# Nanobody variants against a TlpA family protein disulfide reductase

Target, a TlpA family protein disulfide reductase from Bacteroidota: MRKLLLLLLFLLPLHSFSQEKEMYAESILNKKAPVLVVEKWISDIPDTKGKFVLIDFWATWCTTYNLVIPQLNQFKTEFENDLIIIGISDESKRKVDKLIEPKIEYYSAIDSRRKSNKLLKLKALPHCIIIDPYGIVRWEGDPLLKGFELTSDVIKDIIKKYKNPKN

Starting nanobody, numbered sequentially along its chain: EVQLVESGGGLVQPGGSLTLSCAASGFTVGDYIMAWYRQAPGKKRELVAGITTSGFIYYMDSVKGRFTISRDNAKNSVYLQMNSLRAEDTAVYYCAADFRTRASSKKYWGQGTLVTVSS

Folding the sequences together gives this model.
């Protein structure tokens, strides 16, 4: 791979190299989101009408939850008027309930049969998608992936662009 | 070779301060998630503070307002400023790097530095 890059640099001097986004799921970017399937809500059931929806697929065995959960808590507060956040774990409620810190401050659900994970062909966690108010996926991937992180600025841009699309 | 070397631990009285340092080699700290963990005897290792590649900073609730994590890319180092120390802060503190790359996700640890808060 590195030798091929050197050859390409030699043959294509004006092209810049970009970091390729690594995907651990089938891409549904700019496509209609599949129907969300959960078996049990730990939290109240959210009213998502007219809102952006961020779904975080997570598990207690994937220790990056220590950073993802607090970051999503901050997004919940920052974007409370426009964004609903839902954490979906493929573990039992009992296992998820043993997580004391960090606290999930957003909506939380169980999909122990992994129906949503299988639908998206998830190969790794964490995985997030953002669905606009019209049901279209506008962001997807590992929220901590270097060069492709999910940040407040990314969310602001998505909301600005897709909240009120021109007809 | 990836190495993380912690320093700055020691014995301090309640209400005192310490600065922990983590010198990294074999990688650039700004390119990876960096964190401080601690482990008291008989307890699980717990995340104390973390800083992501995008600059998001996390603190566990019990240290929020007292501890400050920082990153100095020029010195390739991460710091934990610990103020208003309490007896329950007594632990071995570990620097960690989370290598979330295209091919793998690995966590690297330093050897740890002992902080003892005792009157």
């Amino acid at each position: 791979m590195r030798k091929l890059l050197l050859l390409l640099l030699f043959l294509l001097p004006l092209h810049s190299f970009s970091q390729e986004k690594e995907m651990y799921a089938e891409s549904i970017l700019n496509k209609k989101a599949p129907v969300l399937v959960v078996e049990k809500w730990i939290s109240d059931i959210p009213d998502t009408k007219g809102k952006f929806v961020l779904i975080d697929f997570w598990a207690t065995w994937c220790t990056t939850y220590n950073l993802v959960i607090p970051q999503l808590n901050q997004f919940k507060t920052e974007f409370e008027n426009d964004l609903i956040i839902i954490g979906i774990s493929d573990e039992s409620k009992r296992k998820v309930d043993k997580l004391i810190e960090p606290k999930i401050e957003y909506y939380s659900a169980i999909d122990s049969r992994r129906k949503s994970n299988k639908l998206l062909k998830l190969k790794a966690l964490p995985h997030c998608i953002i669905i606009d108010p019209y049901g279209i996926v506008r962001w997807e991937g590992d929220p901590l992936l270097k060069g492709f992180e999910l940040t407040s600025d990314v969310i602001k841009d998505i909301i600005k662009k897709y909240k009120n699309p021109k007809n | 070779e990836v190495q993380l070397v912690e320093s700055g631990g020691g014995l301090v009285q309640p209400g005192g301060s310490l600065t922990l340092s983590c010198a990294a080699s074999g990688f650039t700290v700004g390119d990876y998630i960096m964190a401080w963990y601690r482990q008291a005897p008989g307890k699980k290792r717990e995340l104390v503070a973390g800083i992501t590649t995008s600059g998001f900073i996390y603190y566990m609730d019990s240290v929020k307002g007292r501890f400050t994590i920082s990153r100095d890319n020029a010195k390739n180092s991460v710091y934990l400023q610990m103020n208003s120390l309490r007896a329950e802060d007594t632990a071995v503190y570990y620097c960690a790097a989370d290598f979330r790359t295209r091919a793998s996700s690995k966590k690297y640890w330093g050897q740890g530095t002992l902080v003892t808060v005792s009157s």

All structures here were predicted, and the changes in binding were computed from them rather than measured.

## CDR2 and the target helix around P70

Trial 1 made the swap Y58→L in the binder's CDR2, and predicted binding was greatly reduced. Y58 had rested against P70, in a helix of the target. With leucine, the nanobody could not be placed reliably, so there were no new contacts to explain the loss. The starting design remained the template, the best design so far and the basis for the next swap.

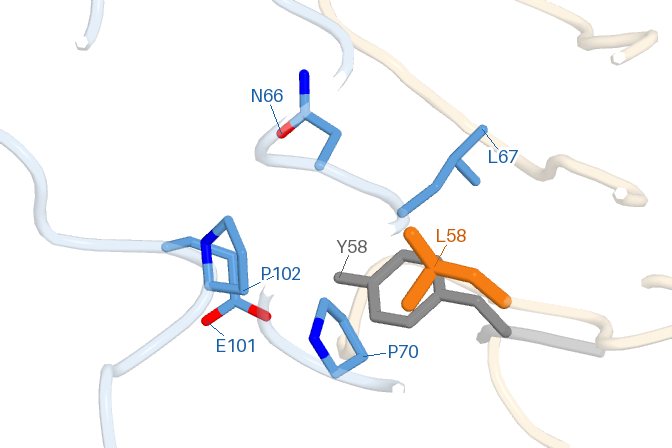
Binder swap Y58→L, with the old side chain in gray, the new one in orange and target residues N66, L67, P70, E101 and P102 in blue. Here and below, any dashes link polar atoms that lie close in one sampled model; the description keeps to bonds found in a majority of the models.

In trial 2, F56→P in the same loop was strongly disfavored by the calculation. The ring of F56 had lain across target residues P70, Q71 and Q74, and the variant gave no dependable complex. Proline removes that broad surface and restricts the backbone, either of which could have been responsible.

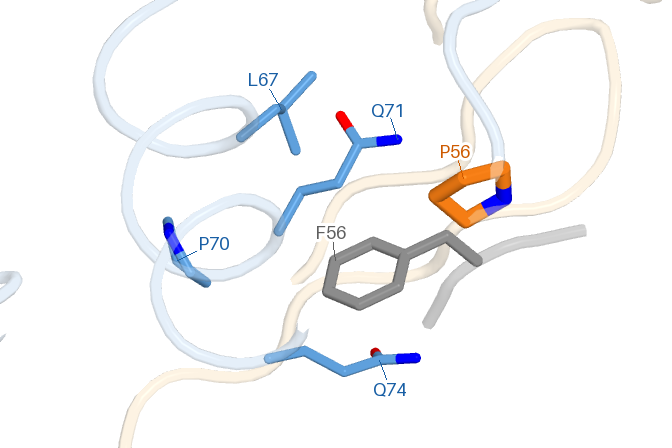
Binder swap F56→P, shown with target residues L67, P70, Q71 and Q74.

Trial 3 introduced Y58→V, which greatly improved predicted binding. Valine kept the contact that tyrosine had made with target P70 and added one with target L67. Its short, β-branched side chain probably fitted closely against these nonpolar residues. Leucine is also hydrophobic and had fared badly, so shape seemed to matter as well as chemistry. The V58 variant became the template.

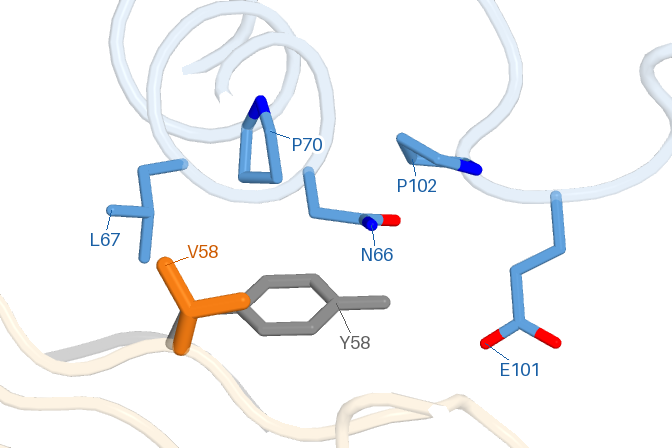
Binder swap Y58→V, shown with target residues N66, L67, P70, E101 and P102.

With F56→I in trial 4, predicted binding fell far below that of the template. Phenylalanine had covered target P70, Q71 and Q74, whereas the isoleucine variant had no trustworthy placement. A branched aliphatic group may be a poor substitute for a flat ring along this helix. F56 was kept.

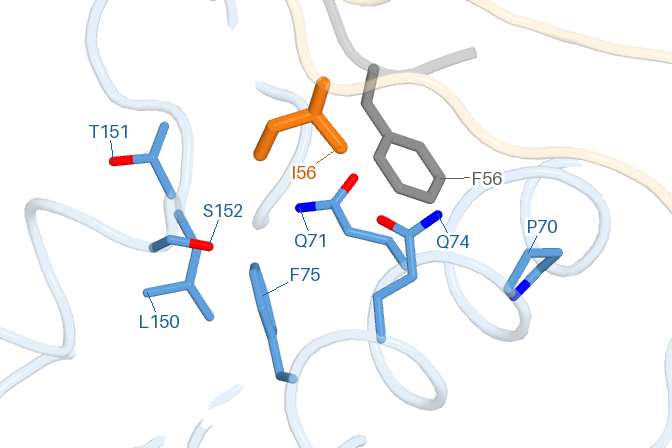
Binder swap F56→I, shown with target residues P70, Q71, Q74, F75, L150, T151 and S152.

## CDR2 between the target's E149 loop and the helix

Trial 5 tested T53→H in CDR2, and the calculation strongly disfavored it. T53 had formed a hydrogen bond to E149, in a target loop. Histidine also bonded to E149 and pressed against both that residue and target K146, so the contacts alone did not explain the result. The larger ring may have been awkward to accommodate beside these charged residues. The template kept T53.

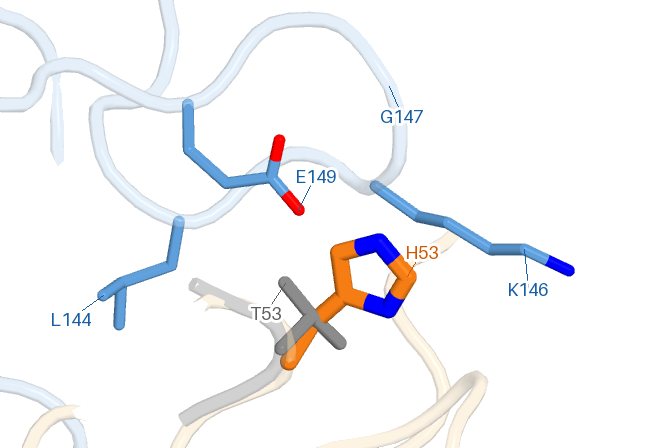
Binder swap T53→H, shown with target residues L144, K146, G147 and E149.

Predicted binding was sharply reduced by F56→G in trial 6. Glycine made no lasting contact where the ring had met target P70, Q71 and Q74. Binder V58 also lost its packing against target L67, as did binder D61 against target E101. New hydrogen bonds reached target E149 from binder T52 and, through the backbone, from T53 and S54. This suggested that CDR2 had shifted toward E149 without making up for the lost packing. The swap was dropped.

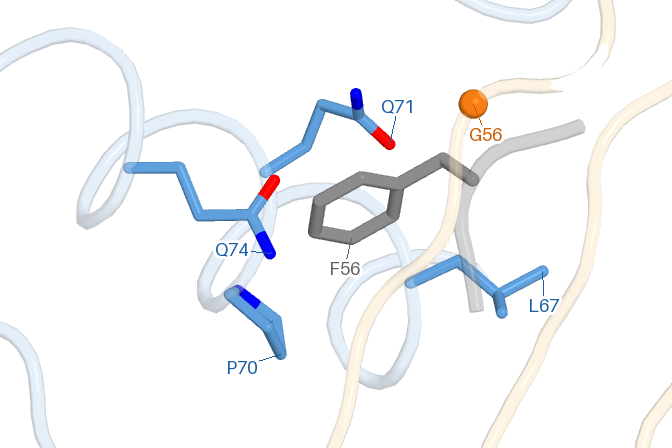
Binder swap F56→G, shown with target residues L67, P70, Q71 and Q74.

Trial 7, F56→T, was heavily disfavored by the calculation. Threonine still touched target Q71 but no longer reached P70 or Q74. Elsewhere, binder framework residue L47 gained contact with target L67, binder T52 and the T53 backbone bonded to target E149, and binder D61 stopped packing against target E101. As with glycine, extra polar bonds apparently could not replace the ring's coverage of the helix. The template stayed as it was.

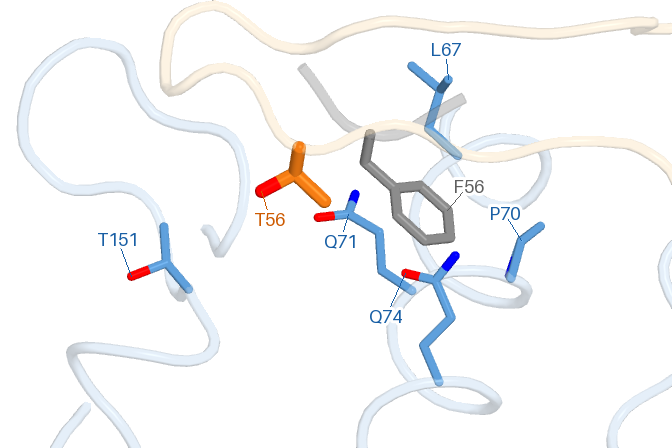
Binder swap F56→T, shown with target residues L67, P70, Q71, Q74 and T151.

## CDR3 and the other binding loops

In trial 8, the CDR3 swap S104→G improved predicted binding. Neither serine nor glycine held a persistent contact with the target, so the gain had no direct explanation at the interface. Glycine allows backbone angles that are costly for other residues and may have let the loop settle more comfortably. G104 joined V58 in the template.

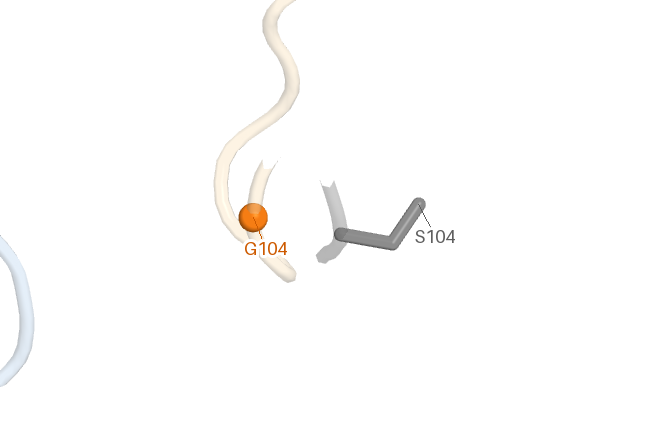
Binder swap S104→G, with the old binder laid onto the new pose and no target residue near enough to draw.

Trial 9 made V58→L in CDR2, and predicted binding dropped steeply. Valine had sat against target L67 and P70, while the leucine variant's position on the target was uncertain. Leucine had now fared badly in place of both tyrosine and valine. It branches one carbon farther from the backbone than valine, which may put its bulk in an unsuitable place. V58 was retained.

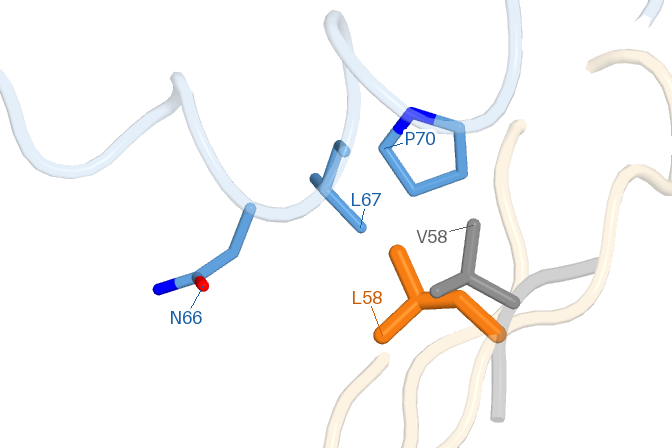
Binder swap V58→L, shown with target residues N66, L67 and P70.

The calculation strongly disfavored F56→L in trial 10. The template's ring had contacted target P70, Q71 and Q74, but no convincing arrangement emerged with leucine. Taken with the isoleucine result, this implied that a sizable hydrophobic side chain was not enough, and that the ring's flatness or reach mattered. F56 stayed.

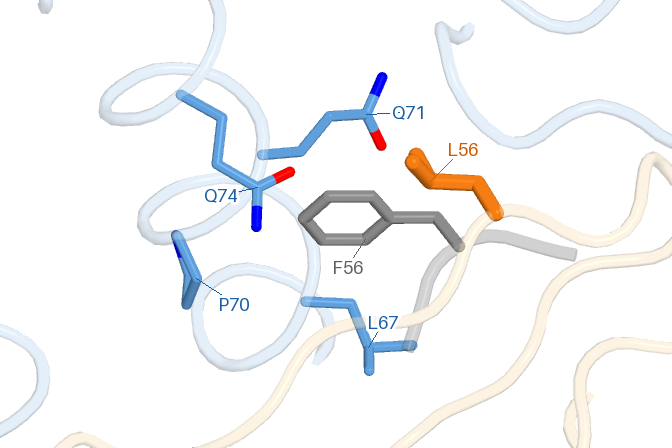
Binder swap F56→L, shown with target residues L67, P70, Q71 and Q74.

Trial 11 combined T28→A/D98→E/S105→P, and the set was favored by the calculation. In CDR1, position 28 had no stable target contact before or after. In CDR3, D98 had only grazed target T64, whereas glutamate, longer by one methylene, lay against it and formed a hydrogen bond. S105 had lacked a regular partner, but proline nestled against target C62, L125 and P126, a largely nonpolar patch that plausibly suited its ring.

Other contacts shifted too. Binder T52 gained packing against target L144, binder R100 traded target L144 for L145, and binder T101 gained a backbone hydrogen bond to target Y24. Binder D31 stopped packing against target K146 but kept their salt bridge, and binder F56 lost touch with target Q74. No swap was tested alone, so the credit belonged to the set, and all three entered the template.

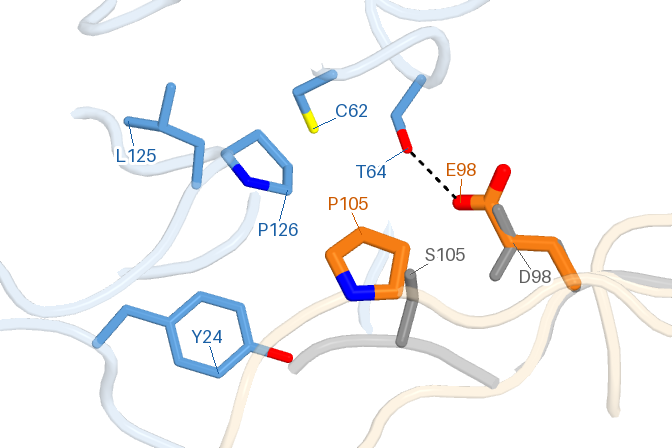
Binder swaps D98→E/S105→P, with the old binder laid onto the new pose, shown with target residues Y24, C62, T64, L125 and P126.

## The CDRs along the target's loops and helices

Trial 12 introduced T53→E, and predicted binding was much reduced. Threonine had leaned on target K146 and hydrogen-bonded to target E149. The glutamate variant yielded no reliable complex. Repulsion from E149 was a plausible cause, although the earlier histidine result suggested that added size could also be a problem here. The swap was not carried forward.

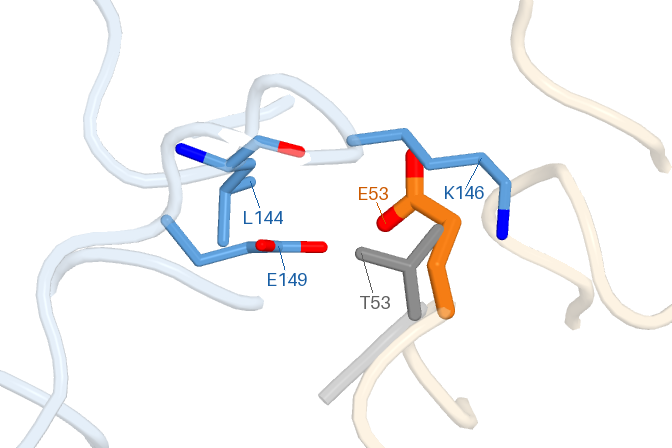
Binder swap T53→E, shown with target residues L144, K146 and E149.

In trial 13, T53→S/F56→N/E98→M was disfavored by a wide margin in the calculation. In the template, T53 had engaged target K146 and E149, F56 had covered target P70 and Q71, and E98 had bonded to target T64. The variant's pose was too uncertain for its contacts to be read. Serine lacks threonine's methyl group, asparagine has no ring, and methionine is a poor hydrogen-bond partner. The loss was consistent with the earlier F56 swaps but could not be assigned to any one change, and none was kept.

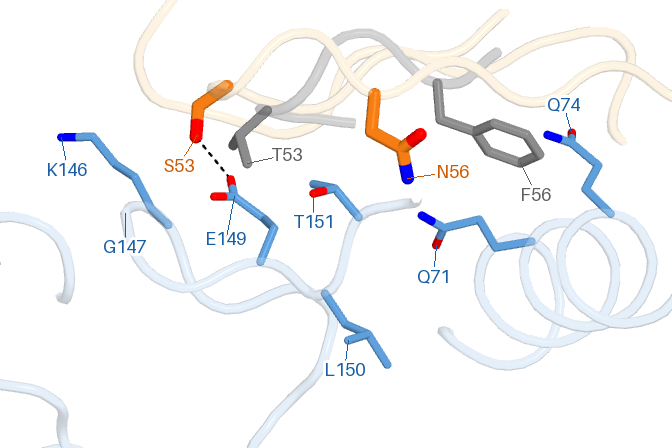
Binder swaps T53→S/F56→N, shown with target residues Q71, Q74, K146, G147, E149, L150 and T151.

Trial 14 changed every CDR with D31→W/S54→L/P105→I, and predicted binding was severely reduced. D31 had formed a salt bridge with target K146, S54 had touched target E149, and P105 had fitted against target C62, L125 and P126. No credible binding geometry was found for the variant. The lost charge pair, a larger nonpolar group beside E149 and the loss of proline's rigid shape could each have contributed. The template was unchanged.

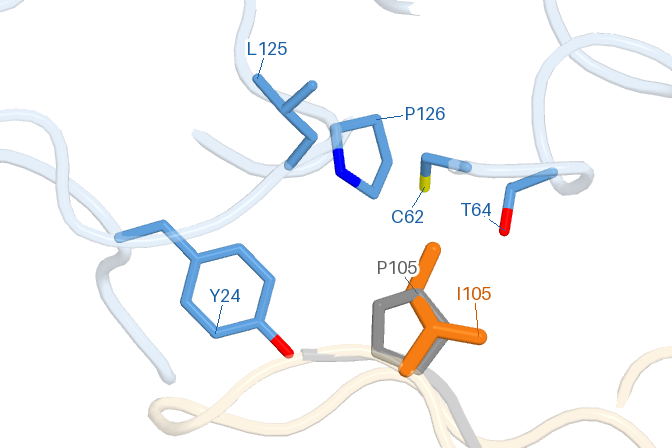
Binder swap P105→I, with the variant laid onto the earlier design's pose, shown with target residues Y24, C62, T64, L125 and P126.

Trial 15 applied F56→I to the current template, where the calculation again strongly disfavored it. By then F56 contacted target P70 and Q71 but not Q74, yet isoleucine still left the complex poorly defined. The preference for phenylalanine had survived the changes in CDR1 and CDR3, and F56 was kept.

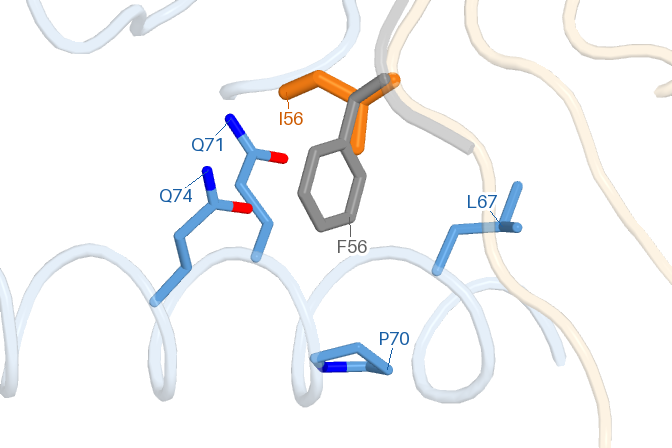
Binder swap F56→I, shown with target residues L67, P70, Q71 and Q74.

## The whole interface

The best design was the template from trial 11. It carried T28→A/Y58→V/D98→E/S104→G/S105→P, and its interface was confidently modelled, with predicted binding greatly improved over the start.

Final sequence: EVQLVESGGGLVQPGGSLTLSCAASGFAVGDYIMAWYRQAPGKKRELVAGITTSGFIVYMDSVKGRFTISRDNAKNSVYLQMNSLRAEDTAVYYCAAEFRTRAGPKKYWGQGTLVTVSS

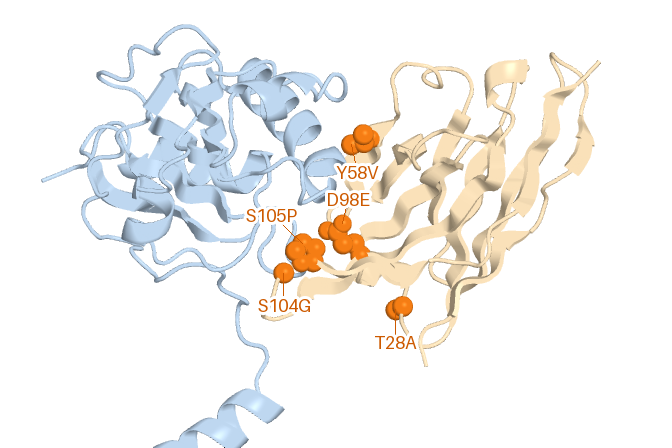
The final complex, with the target in pale blue, the binder in pale orange and the side chains that differ from the start as orange spheres.

Against the target helix bearing L67, P70 and Q71, the predictions favored closely fitted nonpolar side chains in CDR2: a flat phenylalanine at binder position 56 and a compact valine at 58. Beside target K146 and E149, they favored a small, hydrogen-bonding threonine at 53. The best design also retained salt bridges from binder D31 to target K146 and from binder R100 to target D142, though neither was tested in isolation.

In CDR3, the predictions favored glycine at 104, possibly for its backbone freedom. They also favored a set of swaps that included glutamate at 98, long enough to bond to target T64, and proline at 105 against target C62, L125 and P126.

The changes to avoid, according to the predictions, were small, polar or aliphatic replacements for binder F56, leucine at 58, and larger residues such as histidine or glutamate at 53. Putting bulky hydrophobic residues at 31, 54 and 105 together was also disfavored.